# Designing a nanobody against a DUF3263 domain-containing protein

The target is a DUF3263 domain-containing protein from Rhodococcus sp. Eu-32.

Target sequence: MLAFAKRWHPYGGGSGEDIRVEFGLSVVEFYRRVAALLGDDVLPTKIAAHEVESIRGVCRRRTWLGE

Starting nanobody, numbered sequentially along the chain: QVQLVESGGGSVQAGGSLRLSCAASGNVRSINDMGWFRQAPGKEREGVAALDTRTLSPYYADSVKGRFTVSLDNAKNTVYLQMNSLKPEDTALYYCAADEDVRDPRYRIIILKFYWGQGTQVTVSA

Predicted complex (target, then binder):
């Protein structure tokens, strides 16, 4: 889940179809779970602080819009 | 806690314009985003437009892009929705919404919590 979000956050967070195929989740549920995981202080060291902020922004927008 | 109060709804003919306002009060410093959802009869509530209150970056549903504009008066903690070129399918109850992060320190997770206004009716006749 985090690897997908890291890959796609510069492009608005990836397609709803890819999320459904790979994870079996709706866009809103997927990004709700990503946001929860990013709240963990024990994150993979490969996610820089500016990337965390960008991914959190994607989570909010995709949760608002459902798209 | 945050309180949201909407105003500006009404009836208009197709092609017309309306402007919605939403004033936030309470602990407004914790808010990440402000904006609007809408719900038409028999449909699920859907996001319309919102704005990141720190970067002032707006975002829109595809169905309203180019017709609706969201803006913020930070000094008044008030968000606006300018609705132009209104269509009958824009008819809905429009809710002001805001979100904040709620951290659960026990599980070290972040939950996105939403606050809602009471809604203001927008009716667009053909």
């Amino acid at each position: 889940m985090l690897a997908f979000a890291k890959r796609w956050h510069p492009y608005g967070g990836g397609s709803g179809e890819d999320i459904r195929v790979e994870f079996g989740l709706s866009v809103v549920e997927f990004y709700r779970r990503v946001a929860a995981l990013l709240g963990d202080d024990v994150l993979p060291t490969k996610i820089a602080a500016h990337e965390v902020e960008s991914i959190r922004g994607v989570c909010r927008r995709r949760t608002w819009l459902g798209e | 806690q945050v309180q949201l109060v909407e105003s500006g709804g009404g009836s208009v003919q197709a092609g017309g314009s309306l402007r919605l306002s939403c004033a936030a009060s309470g602990n407004v410093r914790s808010i990440n985003d402000m904006g609007w959802f809408r719900q038409a009869p028999g449909k699920e509530r859907e996001g319309v437009a919102a704005l990141d209150t720190r970067t002032l970056s707006p975002y829109y549903a595809d169905s309203v892009k180019g017709r609706f504009t969201v803006s913020l008066d930070n000094a008044k903690n008030t968000v606006y929705l300018q609705m132009n070129s209104l269509k009958p399918e824009d008819t809905a109850l429009y809710y002001c919404a805001a979100d904040e992060d709620v951290r659960d320190p026990r599980y070290r997770i972040i939950i996105l919590k939403f606050y809602w206004g009471q809604g203001t009716q927008v009716t667009v006749s053909a």

All structures and binding changes described here are computed predictions, not measurements.

## Trial 1: M34L and D101E

What do M34L in CDR1 and D101E in CDR3 do to the starting nanobody?

Result: The variant is predicted to bind far more tightly and becomes the best design so far. Asp101 formed a salt bridge with the target's Arg56; the longer Glu101 lies against and pairs with both Arg56 and Arg60. Leu34, like methionine, only grazes the target's Trp64, which gains hydrogen bonds to the backbone of binder Trp36 and Ala49 but loses one to Asp99. Glutamate's reach is a plausible cause, though neither replacement is tested alone.

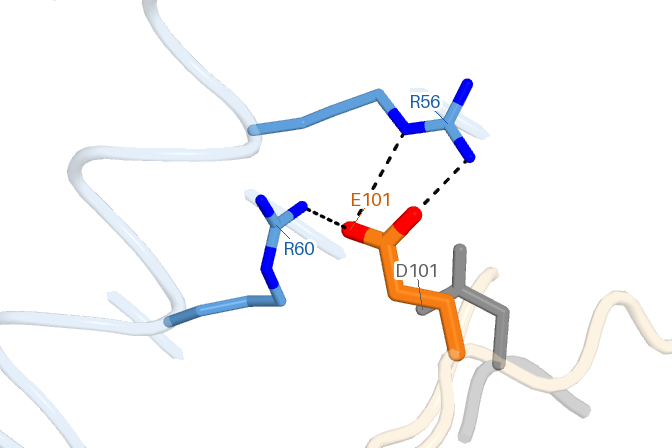
D101E beside target Arg56 and Arg60, with the old side chain gray, the new one orange and target residues blue. These views use one predicted model apiece and draw its polar contacts as dashes; a bond that most other predictions lack is treated as absent in the text.

## Trial 2: I109Q

How does a polar side chain, I109Q, fare in CDR3?

Result: Predicted binding is about the same, and Ile109 stays. Glutamine rests against the target's Ala36 as isoleucine did, suggesting that this contact does not require a hydrophobic residue.

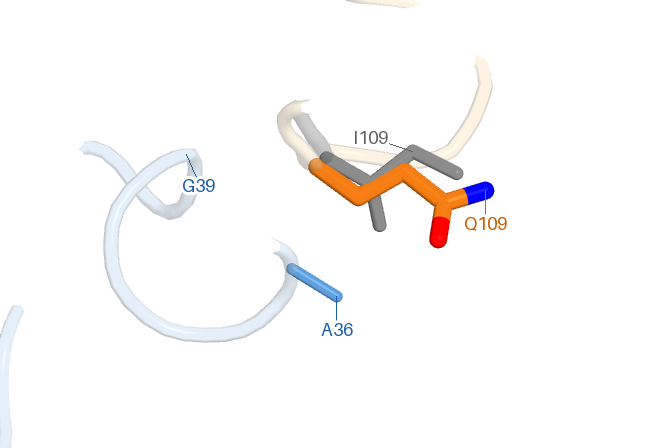
I109Q with target Ala36 and Gly39.

## Trial 3: G35V

What happens when G35V adds a side chain in CDR1?

Result: The variant underperforms badly in silico, and no reliable complex is predicted. Binder Gly35 lies at the edge of the target's Trp64, so a branched side chain may take up room the indole ring needs.

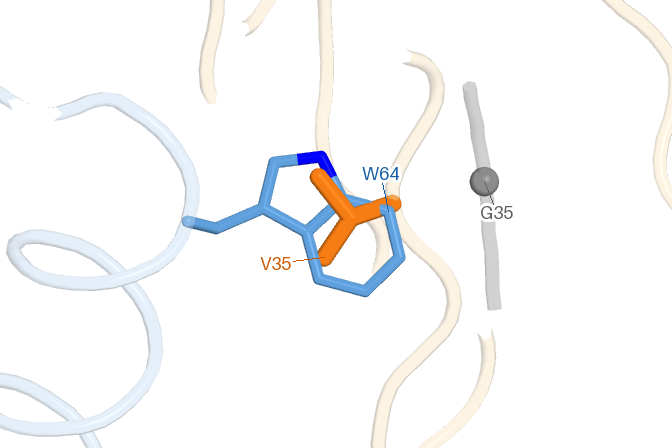
G35V laid onto the earlier design's pose, with target Trp64.

## Trial 4: D52E and L112F

What follows from D52E in CDR2 together with L112F in CDR3?

Result: The pair leaves predicted binding essentially unchanged and is not kept. Binder residue 52 switches its salt bridge from the target's Arg60 to Arg61. Phe112 adds target Ala35 and Cys59 to leucine's contacts with Arg60 and Thr63. However, binder Glu101 no longer nestles against Arg56, nor Phe114 against Thr63, so gains and losses may cancel.

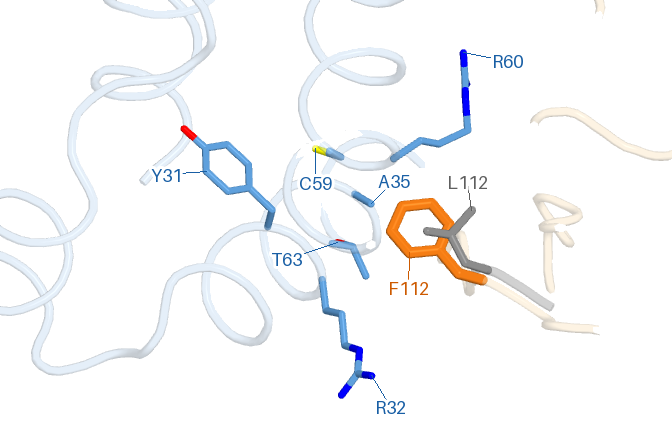
L112F with target Ala35, Cys59, Arg60 and Thr63.

## Trial 5: L34Y

How does an aromatic ring, L34Y, affect CDR1?

Result: This design is predicted to bind more weakly, so Leu34 stays. Either residue only brushes the target's Trp64. Binder Asp99 regains its hydrogen bond to Trp64, but backbone hydrogen bonds are lost from binder Trp36 and Ala49 to Trp64, and from binder Asp62 to target Glu67. Position 34 may act indirectly, by shaping its surroundings.

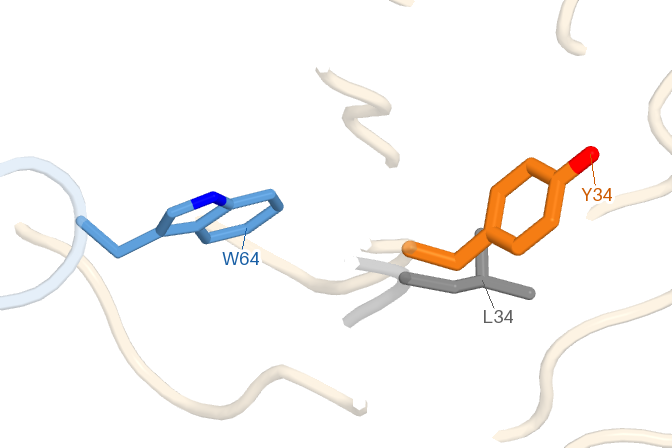
L34Y with target Trp64.

## Trial 6: L34Y and F114D

What if L34Y is combined with F114D in CDR3?

Result: The combination is predicted to bind far more weakly, with no dependable placement on the target. Binder Phe114 lay against the target's Thr63 and Trp64. Since L34Y alone cost less, replacing this nonpolar ring with a small charged group probably adds to the damage.

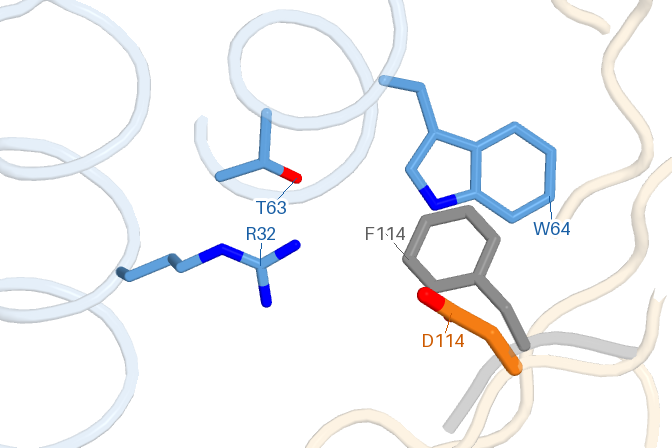
F114D with target Arg32, Thr63 and Trp64.

## Trial 7: G35S and R108H

How does the nanobody respond to G35S plus R108H?

Result: It underperforms by a wide margin in silico, and its binding position becomes uncertain. Binder Arg108 held the target's Asp40 through a salt bridge, close contact and a backbone hydrogen bond; histidine is shorter and mostly uncharged. Serine may also crowd the target's Trp64, as suspected for valine. The two effects cannot be separated.

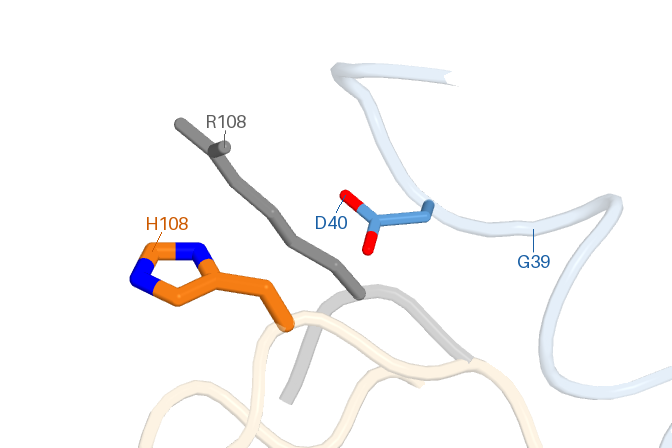
R108H with target Gly39 and Asp40.

## Trial 8: D33Y

What comes of exchanging an acid for a ring in CDR1, D33Y?

Result: Much weaker binding is predicted, and no convincing complex emerges. Binder Asp33 touched the target's Arg60 and Trp64 and formed a salt bridge with Arg60. Tyrosine removes the charge and adds bulk, either of which could disrupt this site.

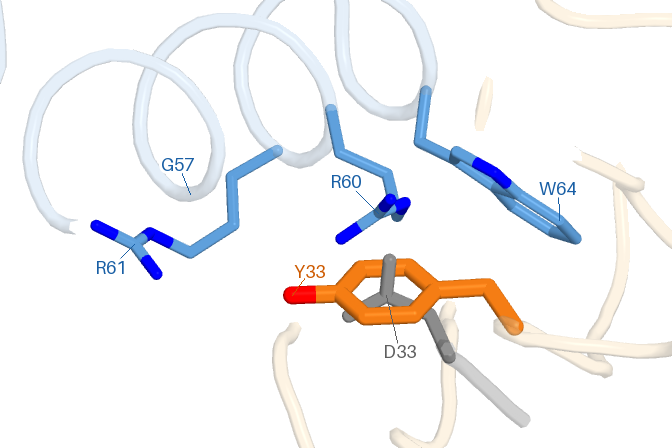
D33Y with target Arg60, Arg61 and Trp64.

## Trial 9: A98V

Does A98V in CDR3 make a difference?

Result: The variant performs about equally in silico, and Ala98 stays. Both residues make only marginal contact with the target's Trp64. Binder Leu112 picks up contacts with target Ala35 and Cys59, without evident benefit.

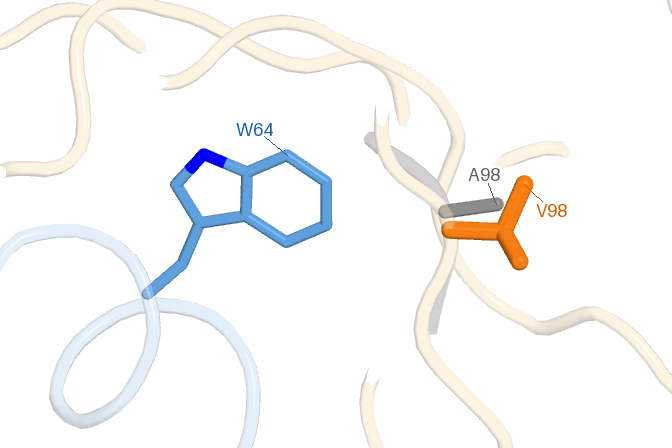
A98V with target Trp64.

## Trial 10: Y59I

What is the effect of Y59I in CDR2?

Result: The design is predicted to bind far more weakly. Isoleucine still touches the target's Arg61, Trp64 and Leu65, but binder Glu101 loses its contact and salt bridge with Arg56, and the backbone hydrogen bond from binder Asp62 to target Glu67 disappears. Tyrosine's broad ring may seat the nanobody so that these other interactions can form.

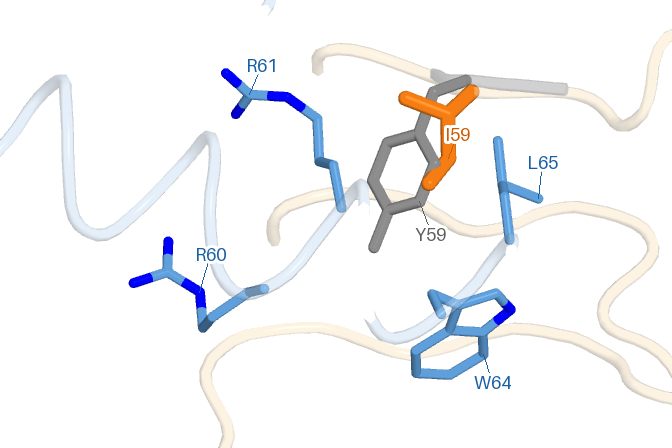
Y59I with target Arg61, Trp64 and Leu65.

## Trial 11: L34G and R108Q

How do L34G and R108Q fare together?

Result: They underperform in silico and are dropped. Binder Gln108 keeps the backbone hydrogen bond with the target's Asp40 but loses arginine's salt bridge and close contact. Gly34 still skims the target's Trp64, while binder Asp62 loses its bond to target Glu67. The missing charge, a looser CDR1 or both could be responsible.

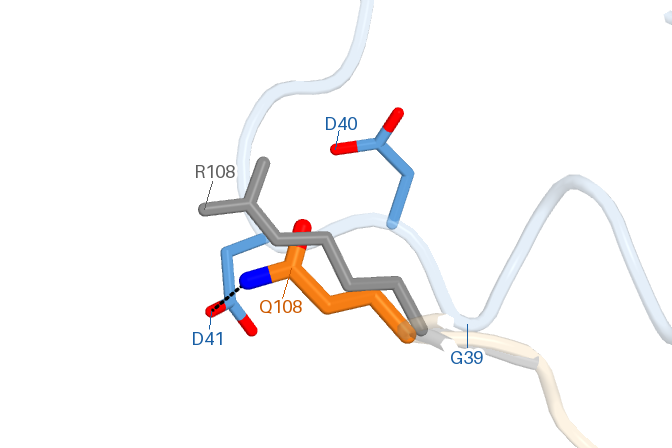
R108Q with target Gly39, Asp40 and Asp41.

## Trial 12: Y59I and I109L

What happens when I109L accompanies Y59I?

Result: Predicted binding is far weaker than for the best design so far. Binder Leu109 keeps the contact with target Ala36, and Ile59 those with Arg61, Trp64 and Leu65. Binder Asp62 and Arg108 lose backbone hydrogen bonds to target Glu67 and Asp40, respectively, and Glu101 fits less closely against Arg56. Y59I alone caused a similar drop, making it the likely culprit.

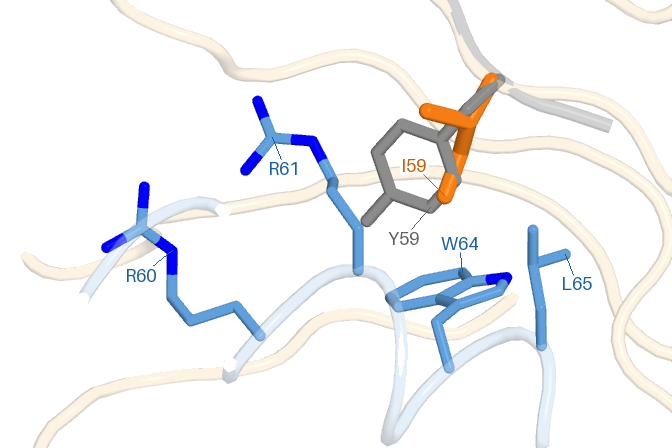
Y59I with target Arg60, Arg61, Trp64 and Leu65.

## Trial 13: E101G and I110L

What do E101G and I110L do to CDR3?

Result: The variant is predicted to bind more weakly. Glycine gives up glutamate's salt bridges with the target's Arg56 and Arg60. Binder Ile110 sat against target Leu38, Gly39 and Arg56, whereas leucine only brushes Ala35, Ala36 and Gly39. Binder Arg108 also loses its backbone bond to Asp40. Both replacements shed contacts, so either may contribute.

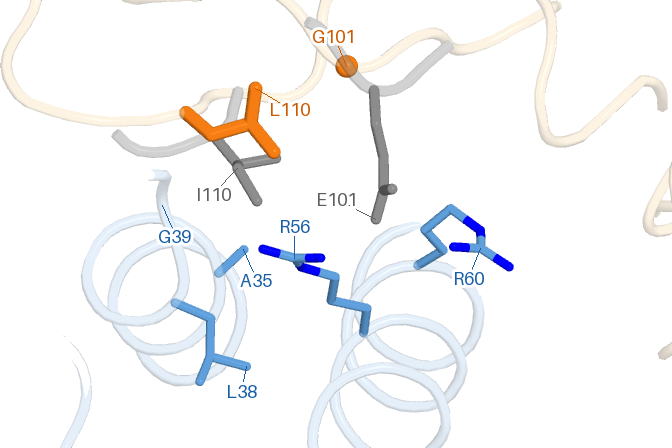
I110L and E101G with target Ala35, Leu38, Gly39, Arg56 and Arg60.

## Trial 14: A50L and I109L

How does A50L in CDR2 combine with I109L?

Result: The design is level with the best design so far in silico and is not adopted. Binder Leu50 extends alanine's contact with target Trp64 to Arg61 and Leu65, but binder Tyr59 loses Trp64 and Leu65, so leucine seems to take over part of its role. Leu109 loosens against target Ala36, binder Asp33 fits less closely against Arg60, and Arg108 gains a salt bridge with target Asp41.

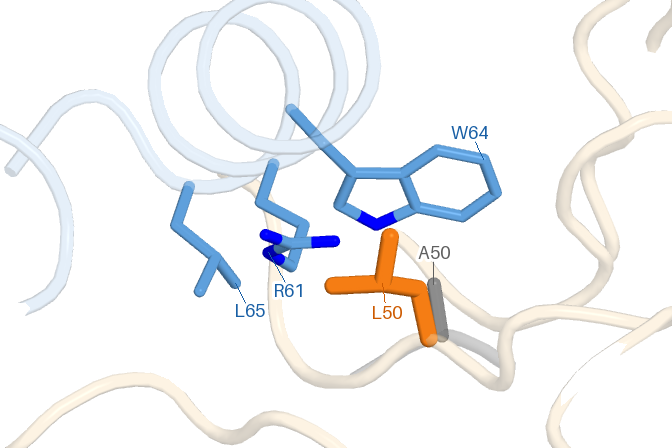
A50L with target Arg61, Trp64 and Leu65.

## Trial 15: D99E

What does lengthening an acid in CDR3, D99E, bring about?

Result: The variant is predicted to bind more tightly and becomes the best design so far. Asp99 touched only the target's Trp64; Glu99 also lies against Arg60 and hydrogen-bonds to Thr63, probably thanks to its extra methylene group. Binder Leu112 trades Arg60 for target Ala35 and Cys59, and Phe114 leaves Thr63.

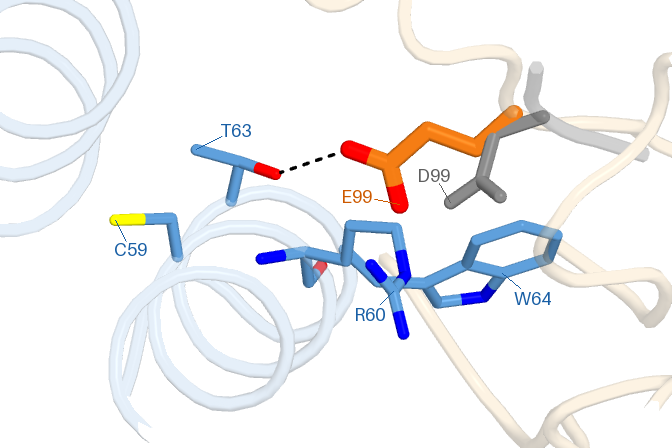
D99E with target Cys59, Arg60, Thr63 and Trp64.

## Trial 16: A97V and I109V

What is the outcome of two valines, A97V and I109V?

Result: Predicted binding hardly moves, and neither is kept. Binder Val97 meets the target's Trp64 and Val109 meets Ala36, as their predecessors did, while Phe114 regains Thr63. Modest size changes seem tolerated at both positions.

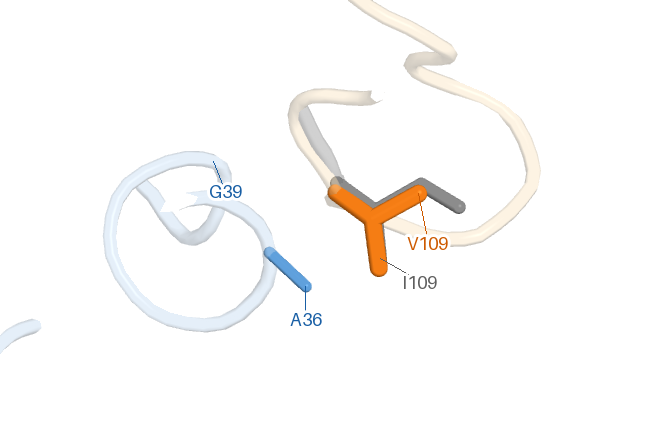
I109V with target Ala36 and Gly39.

## Trial 17: R103Y and K113Q

What happens when R103Y and K113Q remove two positive charges from CDR3?

Result: The variant outperforms the best design so far in silico and replaces it. Binder Arg103 sat near the target's like-charged Arg56; Tyr103 instead rests on Gly39. Binder Arg108 gains a salt bridge with target Asp41, and neither residue at 113 holds a lasting contact. Relief of repulsion is a likely explanation, but K113Q may contribute.

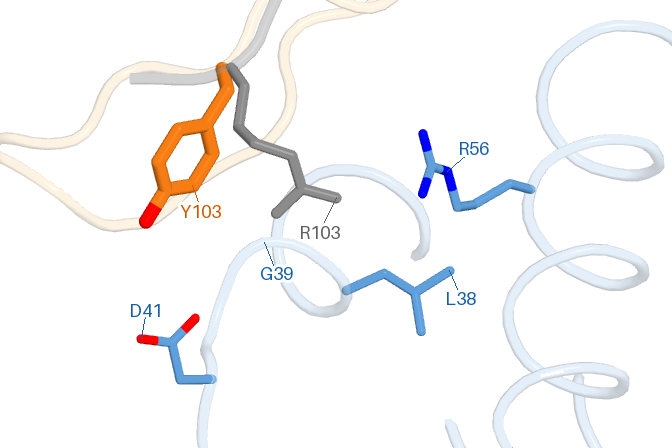
R103Y with target Leu38, Gly39, Asp41 and Arg56.

## The overall best design

The design from trial 17 carries M34L, D99E, D101E, R103Y and K113Q. It is predicted to bind far more tightly than the starting nanobody, with a confidently modelled interface.

Final sequence: QVQLVESGGGSVQAGGSLRLSCAASGNVRSINDLGWFRQAPGKEREGVAALDTRTLSPYYADSVKGRFTVSLDNAKNTVYLQMNSLKPEDTALYYCAAEEEVYDPRYRIIILQFYWGQGTQVTVSA

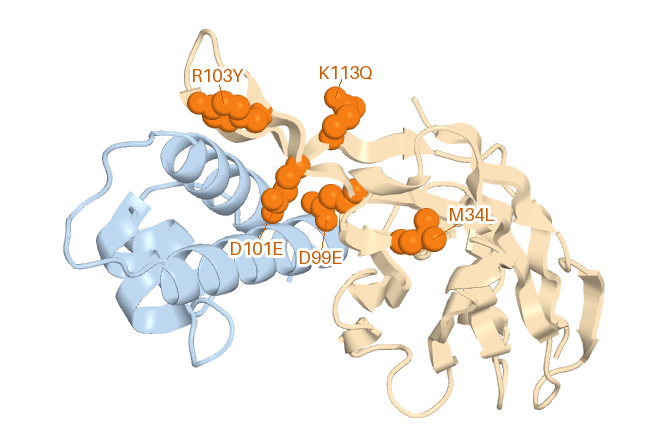
The final complex, with the target pale blue, the binder pale orange and side chains that differ from the start as orange spheres.

## What this target wants from a binder

The predictions favor enclosing the target's Trp64 with aromatic residues at binder positions 37, 59 and 114, while keeping glycine at 35 and leucine at 34. For the target's Arg56 and Arg60, they favor acids: aspartate at binder positions 33 and 52, and the longer glutamate at 101. Glutamate at 99 also reaches target Thr63.

The target's Asp40 and Asp41 appear to suit binder Arg108, with Ile110 and Tyr103 covering the neighboring Gly39, though these preferences rest on paired replacements. Binder positions 97, 98 and 109 tolerate the changes tried.

The predictions argue against a side chain at binder position 35, losing the ring at 59 or 114, trading Asp33 for a bulky neutral residue, and probably placing positive charge beside the target's Arg56.